The target is a bacterial GIY-YIG domain-containing protein.

Target sequence: MLWTVYVLVSNSSSRSYVGITKDLDRRLQQHNGELPGGARTTTHGRPWKIGVRYGPFEERGEAQRVEYEVKKRRGADRLVWVPAAPGI

Starting nanobody, numbered sequentially along the chain: QVQLVESGGGVVQPGRSLRLSCAASGFTFSDYAMGWYRQAPGKQRELVASIASDGTPTNYADSVKGRFTISRDNSKNTMYLQMNSLKPEDTAVYYCATSGFSRSGGGPYWGQGTQVTVSS

Computed backbone of the complex, before any changes:
């Protein structure tokens, strides 16, 4: 499995959450309290859904760099960012 | 294998319209943000418009706001750009882009481009 950067969108609030994982389906269940190991900041705002994905990435470091770029953005801007291709 | 294939470009007179399409395959289209970039000769590429995975929100460059409309049909794995009131400064190669990345480390996927020429 490869690394994915994900943005969750709350169905019950205007909140979003950015993370990385190798197993997005399992990670979503954790955030929604369906499995143990979620994040404290996602306890409020359940249920969560996938808003957007970035990747996949072979290396965790690349995923972390993209996660950092996504986190610089706020609100809806996290859902519409499309990175420029190199060399255009 | 991910593919992005642009179509719909051409040569048109100022004030006319064109509709660009981007056919996507090889990934779960509905999970990714999509966008249009353009590049005129000798210029840096610029983002024209982008659209979230479920169709909202959208984002536009100031130079095209009110004239261009980005949309997507997730059942057809296709993104569109409706370009109205075209101006000579819209002349460029238009590229489809996605938040998806190449597994081989080549960076984000992008298409081959489609030429739009607005000229008398």

All structures and outcomes here come from computational prediction, and none has been measured.

## Trial 1: Position 102

The change p.Ser102Glu, in CDR3, is predicted to leave binding about the same. Serine and glutamate alike only graze target Pro56, so the added charge appears to find no partner. The starting design remains the parent sequence, the one on which the next trial builds.

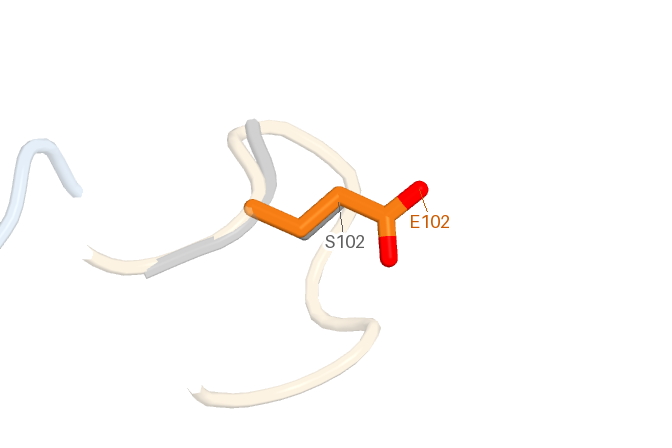
The site of p.Ser102Glu, with the old side chain gray and the new one orange; target residues, blue in other close-ups, are too distant to be drawn. Each close-up shows one of several predicted models, with close polar atoms joined by dashes; some don't hold up in repeat predictions, and the text doesn't count them.

## Trial 2: Positions 51, 52, 54 and 100

Together, p.Ile51Thr, p.Ala52Leu and p.Asp54Pro in CDR2 and p.Gly100Leu in CDR3 are expected to reduce affinity greatly. The variant cannot be placed reliably on the target and is dropped. Of the original residues, only Ala52 makes a substantial contact, against target Leu79. Leucine might crowd that spot, or proline might distort CDR2, but the effects cannot be separated.

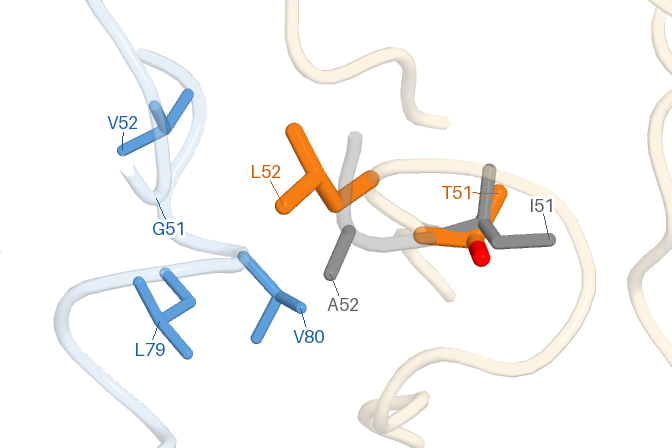
The changes p.Ala52Leu and p.Ile51Thr, with target Gly51, Val52, Leu79 and Val80.

## Trial 3: Position 98

With p.Thr98Phe, at the base of CDR3, predicted affinity hardly moves. Threonine brushes target Val82 and Pro83, and phenylalanine only Val82. Binder Asn59 and Phe101 gain packing against target Val80 and Pro86, respectively, while binder Arg45, Pro108 and Trp110 lose contacts with target Pro83 or Ala85. Gains and losses seem to cancel, and the parent sequence keeps threonine.

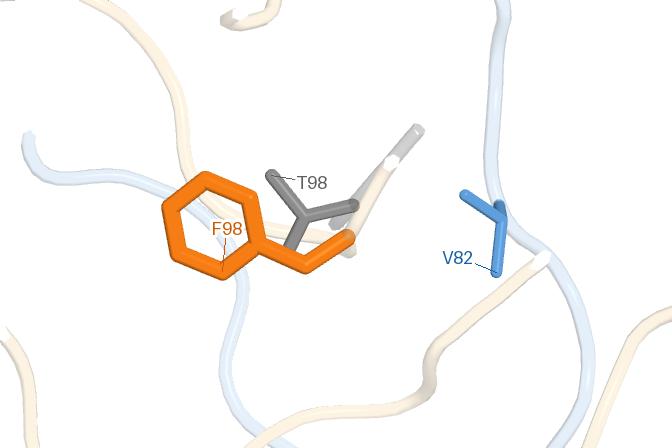
The change p.Thr98Phe beside target Val82.

## Trial 4: Positions 32, 35, 101 and 108

Combining p.Tyr32His and p.Gly35Tyr in CDR1 with p.Phe101Leu and p.Pro108Met in CDR3 is predicted to impair binding severely. In the parent sequence, Tyr32 rests on target Arg53, Gly35 lies near target Val82, and Pro108 meets target Pro83 and Ala85. Binder Phe101 nestles among target Tyr54, Gly55, Phe57, Val66 and Pro83. Losing its ring is one plausible cost, but the variant gives no dependable structure to inspect and is set aside.

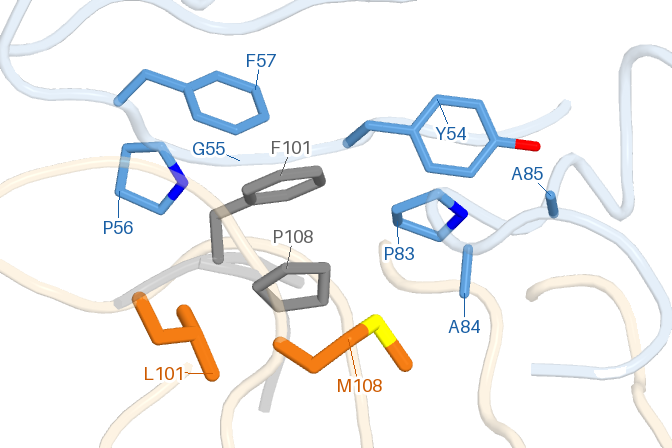
The changes p.Phe101Leu and p.Pro108Met, with target Tyr54 to Phe57 and Pro83 to Ala85.

## Trial 5: Position 103

A nanobody carrying p.Arg103Pro in CDR3 is predicted to bind more tightly. Arginine packs only against target Leu2. Proline keeps that contact, adds target Pro56 and Glu58, and forms a main-chain hydrogen bond with Glu58. Because its ring restricts backbone rotation, proline may hold the loop in a shape that suits this surface. Pro103 enters the parent sequence.

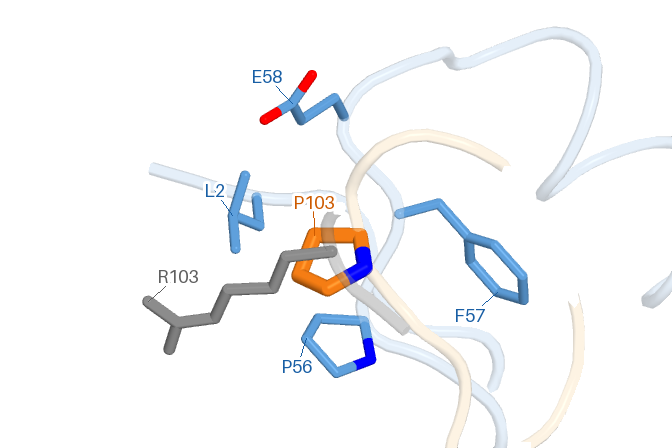
The change p.Arg103Pro, with target Leu2, Pro56, Phe57 and Glu58.

## Trial 6: Position 106

The CDR3 change p.Gly106Lys is expected to reduce affinity. Either residue only skims target Pro86, but with lysine, binder Ser99 loses its backbone hydrogen bond to target Gly55. Glycine allows conformations that other residues resist, so replacing it may disturb the loop several positions away. Gly106 stays.

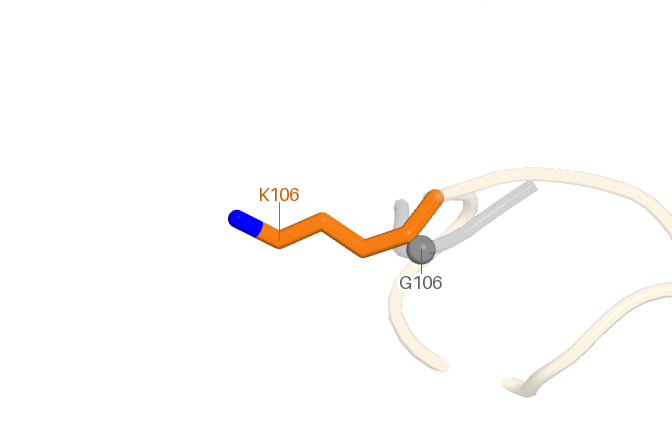
The change p.Gly106Lys, with no target residue near enough to show.

## Trial 7: Position 54

Predicted binding is essentially unchanged by p.Asp54Leu in CDR2. Aspartate has no stable contact with the target, and leucine just reaches target Lys49. Exchanging a charge for a hydrophobic group probably matters little at the rim of the interface. The parent sequence stands.

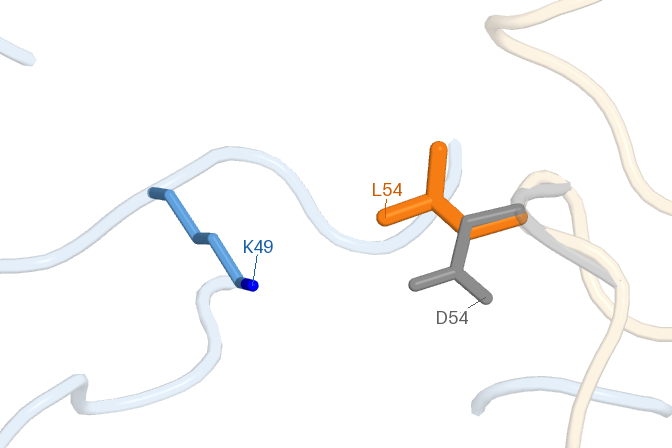
The change p.Asp54Leu near target Lys49.

## Trial 8: Position 35

In CDR1, p.Gly35Ala is expected to have no appreciable effect on affinity. The new methyl group turns a glancing contact with target Val82 into packing, while binder Trp110 loses its packing against target Ile88. A local gain need not improve the whole interface, and the change is not kept.

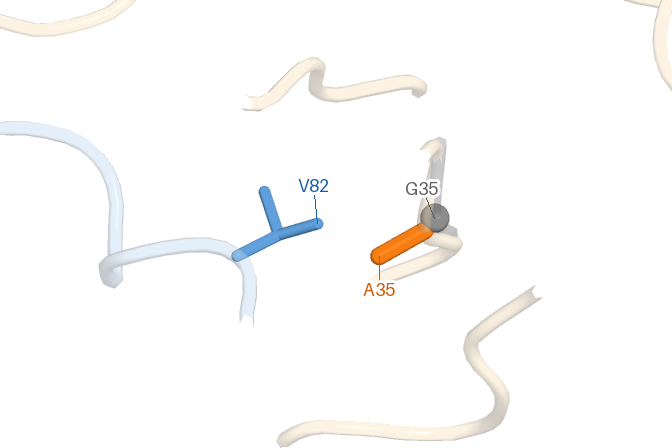
The change p.Gly35Ala beside target Val82.

## Trial 9: Positions 31, 51, 53 and 107

With p.Asp31Glu in CDR1, p.Ile51Leu and p.Ser53Phe in CDR2, and p.Gly107Gln in CDR3, the nanobody is predicted to bind far more weakly. Glu31 preserves aspartate's interactions with target Arg53, and binder positions 51 and 107 remain marginal. Phe53 lies against target Gly51 but lacks serine's hydrogen bond to it.

Elsewhere, hydrogen bonds from binder Tyr37 to target Ala84 and from binder Ser99 to target Gly55 disappear, as does packing of binder Pro57 against target Leu79. The disruption is widespread and cannot be assigned to one change. None is retained.

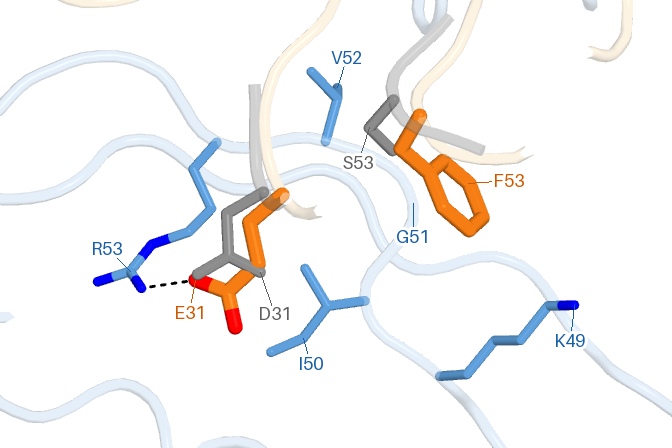
The changes p.Asp31Glu and p.Ser53Phe, with target Lys49 to Arg53.

## Trial 10: Position 31

The single change p.Asp31Tyr is expected to enhance affinity. Tyrosine gives up aspartate's salt bridge with target Arg53 while keeping the packing and the main-chain hydrogen bond. No new contact explains the gain. An aromatic ring can lie favorably against arginine, and an exposed salt bridge is often worth little because water competes for both charges, so the exchange may be profitable. Tyr31 joins Pro103 in the parent sequence.

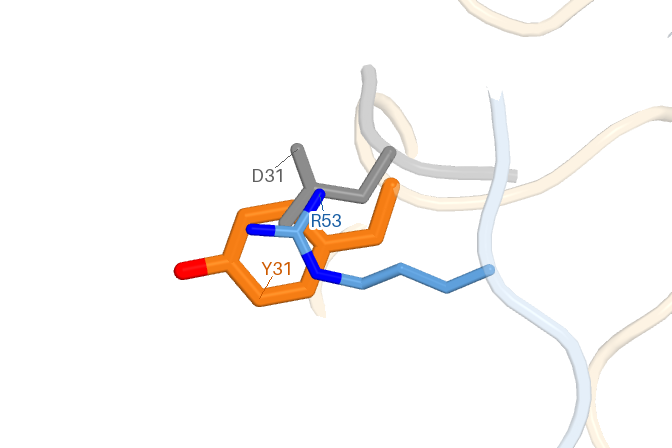
The change p.Asp31Tyr beside target Arg53.

## Trial 11: Positions 31, 32, 33 and 102

The CDR1 changes p.Tyr31Glu, p.Tyr32Glu and p.Ala33Val, together with p.Ser102Phe in CDR3, are predicted to impair binding greatly. Binder position 31 lets go of target Arg53, which now forms a salt bridge with binder Glu32. The new Val33 presses against target Val52, Val80 and Val82, and the backbone of binder Phe102 bonds to target Gly55.

However, the nanobody shifts on the target. Its framework Tyr37 trades hydrogen bonds to target Val82 and Ala84 for a bond to Pro83, and its Ser50 loses packing against target Val80. The new contacts apparently fail to compensate, and the parent sequence is unchanged.

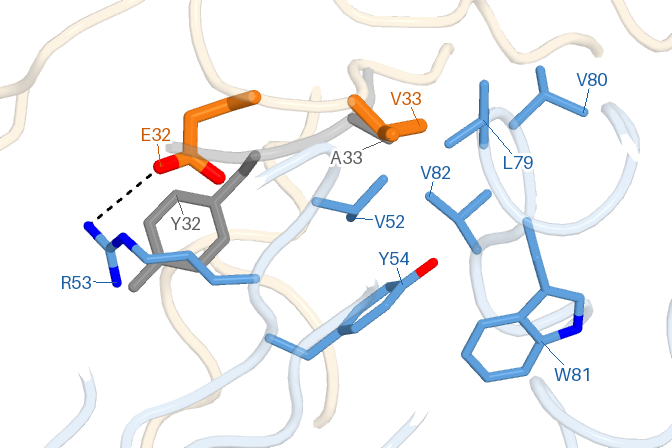
The changes p.Ala33Val and p.Tyr32Glu, with target Val52 to Tyr54 and Leu79 to Val82.

## Trial 12: Position 99

Introducing p.Ser99Thr in CDR3 is expected to reduce affinity. Like serine, threonine hydrogen-bonds to the backbone of target Arg53 and Gly55 and lies against Tyr54, and it also reaches target Val82. Yet binder Pro103 loses packing with target Pro56, and binder Trp110 with target Ala85. In this parent sequence, making room for the methyl group may displace the rest of the loop. The change is not adopted.

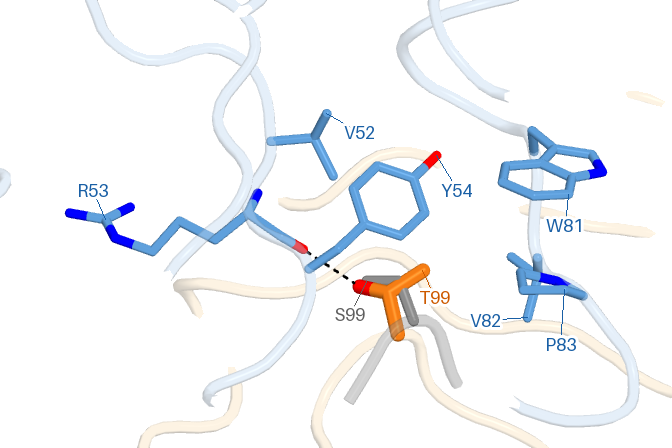
The change p.Ser99Thr, with target Val52 to Tyr54 and Trp81 to Pro83.

## Trial 13: Position 103

The p.Pro103Phe variant is predicted to bind much more weakly. Proline packs against target Leu2 and Pro56 and shares a backbone hydrogen bond with Glu58, whereas phenylalanine holds no lasting contact. This suggests that the site depends on shape more than on hydrophobic bulk. Proline stays.

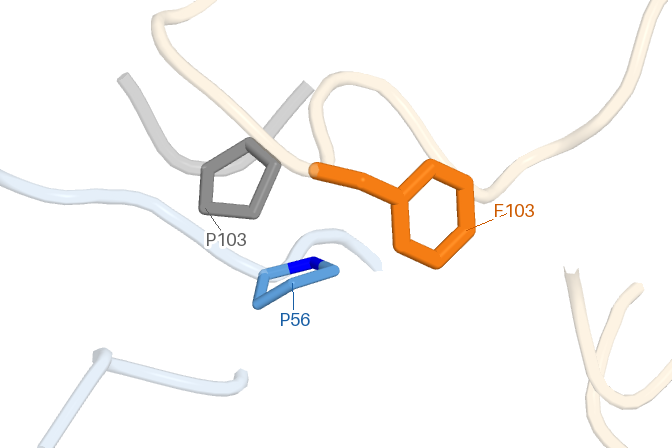
The change p.Pro103Phe near target Pro56, with the old binder superimposed on the new pose.

## Trial 14: Position 53

Affinity is expected to stay about level with p.Ser53Ala in CDR2. Removing the hydroxyl removes a hydrogen bond to the backbone of target Gly51, and binder Pro57 loses packing against target Ala76. These contacts seem to contribute little, perhaps because water can satisfy the freed backbone group. The parent sequence retains serine.

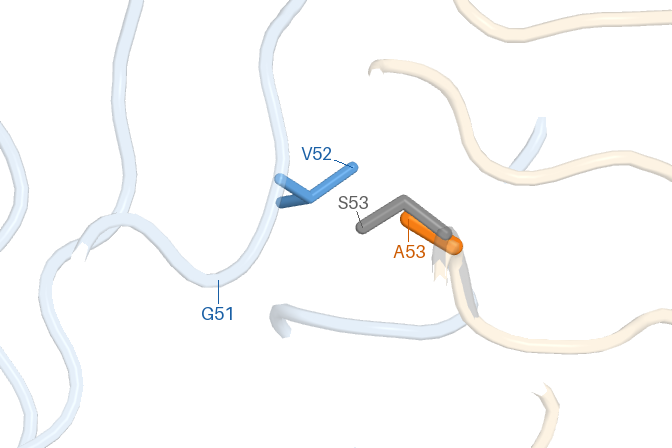
The change p.Ser53Ala, with target Gly51 and Val52.

## Trial 15: Position 57

Another CDR2 change, p.Pro57Ala, is predicted neither to improve nor to impair binding appreciably. Proline sits against target Ala76, Leu79 and Val80, all helical residues, while alanine merely grazes Val80. The proline's packing thus appears dispensable, although the contacts do not show why. The parent sequence is left as it is.

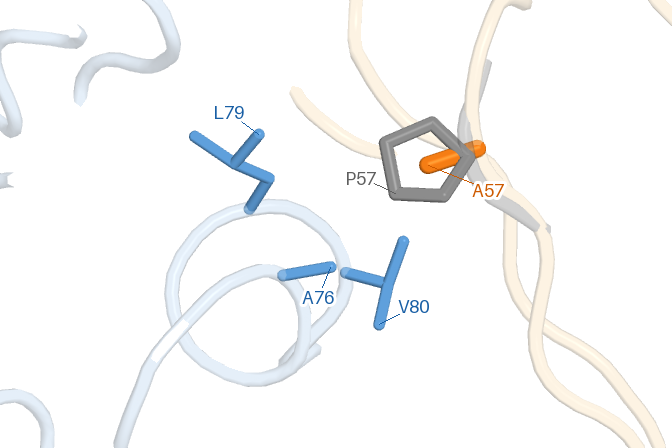
The change p.Pro57Ala, with target Ala76, Leu79 and Val80.

## Trial 16: Position 99

The change p.Ser99Asp is expected to reduce affinity sharply. No trustworthy bound arrangement emerges to compare with serine's contacts along target Arg53 to Gly55. A likely difficulty is that a carboxylate is costly to bury and, unlike the hydroxyl of serine or threonine, cannot donate a hydrogen bond to a backbone carbonyl. The variant is discarded.

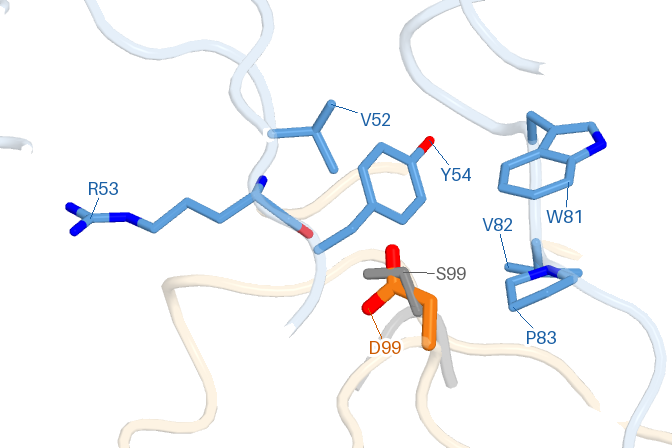
The change p.Ser99Asp, with target Val52 to Tyr54 and Trp81 to Pro83.

## Trial 17: Position 103

With p.Pro103Val, the nanobody is predicted to bind more weakly. Valine packs against target Leu2 and Glu58 but loses proline's packing with Pro56 and its backbone bond to Glu58. The penalty is milder than for phenylalanine, consistent with a site that accepts a compact side chain but prefers proline's constrained backbone. Pro103 is kept.

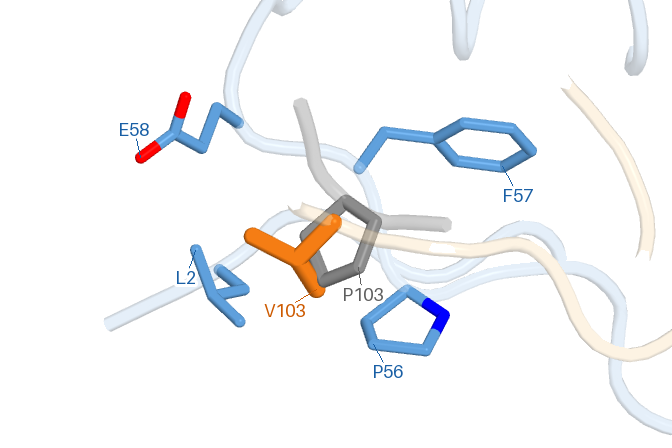
The change p.Pro103Val, with target Leu2, Pro56, Phe57 and Glu58.

## Trial 18: Positions 57, 99, 100 and 105

Together, p.Pro57Ala in CDR2 and p.Ser99Thr, p.Gly100Leu and p.Gly105Thr in CDR3 are predicted to improve binding. Thr99 keeps serine's hydrogen bonds, and both it and binder Ser50 gain packing against target Val82. Ala57 has only light contact with the target helix, Leu100 brushes target Gly55 and Pro56, and Thr105, like the glycine before it, has no steady partner. Binder Phe101 loses packing with target Val66 and Pro83, and binder Pro103 loses its bond to target Glu58.

These contacts do not fully explain the gain. Alone, p.Pro57Ala is neutral and p.Ser99Thr unfavorable. Replacing the glycines may stiffen CDR3 or help it accommodate threonine, but neither replacement is tested by itself. All four changes are carried forward.

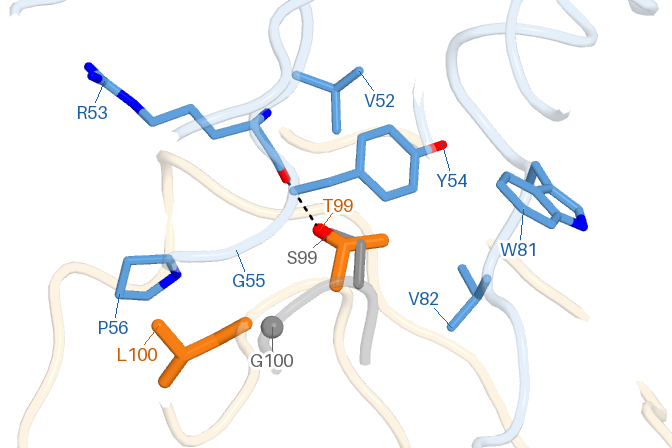
The changes p.Ser99Thr and p.Gly100Leu, with target Val52 to Pro56, Trp81 and Val82.

## What the target wants from a binder

The best design carries p.Asp31Tyr, p.Pro57Ala, p.Ser99Thr, p.Gly100Leu, p.Arg103Pro and p.Gly105Thr. Its interface is modelled with confidence, and it is predicted to bind far more tightly than the starting nanobody.

Final sequence: QVQLVESGGGVVQPGRSLRLSCAASGFTFSYYAMGWYRQAPGKQRELVASIASDGTATNYADSVKGRFTISRDNSKNTMYLQMNSLKPEDTAVYYCATTLFSPSTGGPYWGQGTQVTVSS

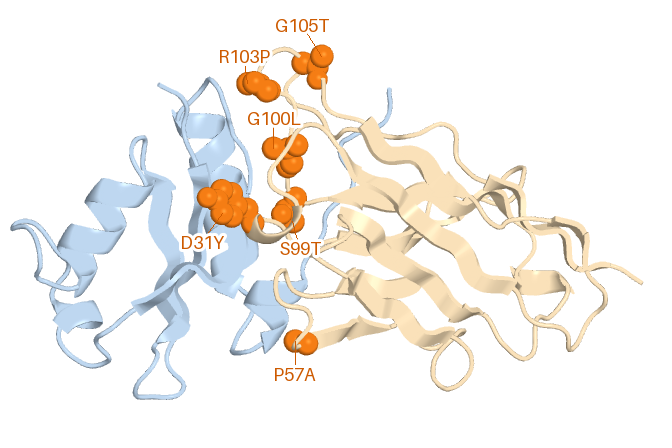
The final complex, with the target pale blue, the binder pale orange and side chains that differ from the start shown as orange spheres.

The predictions favor a binder that engages two stretches of the target. Along target Arg53 to Phe57, they favor tyrosine over aspartate at binder position 31, a small hydroxyl-bearing residue at 99, and proline at 103, which also reaches target Leu2. Threonine at 99 succeeds only with its accompanying changes. Binder Tyr32 and Phe101 supply aromatic packing, though neither is varied alone.

Along target Leu79 to Ala85, the hydroxyls of binder Tyr37 and Ser50 bond to the backbone, while binder Ala52, Asn59, Pro108 and Trp110 provide packing. These roles are inferred from the modelled contacts. Binder positions 35, 53, 54, 57, 98 and 102 tolerate the single changes tried, without benefit.

The predictions argue against aspartate at binder position 99, a bulky ring at 103 and lysine at 106. They also disfavor combinations that break the hydrogen bonds of binder Tyr37 or position 99 to the target backbone, even when new contacts appear elsewhere.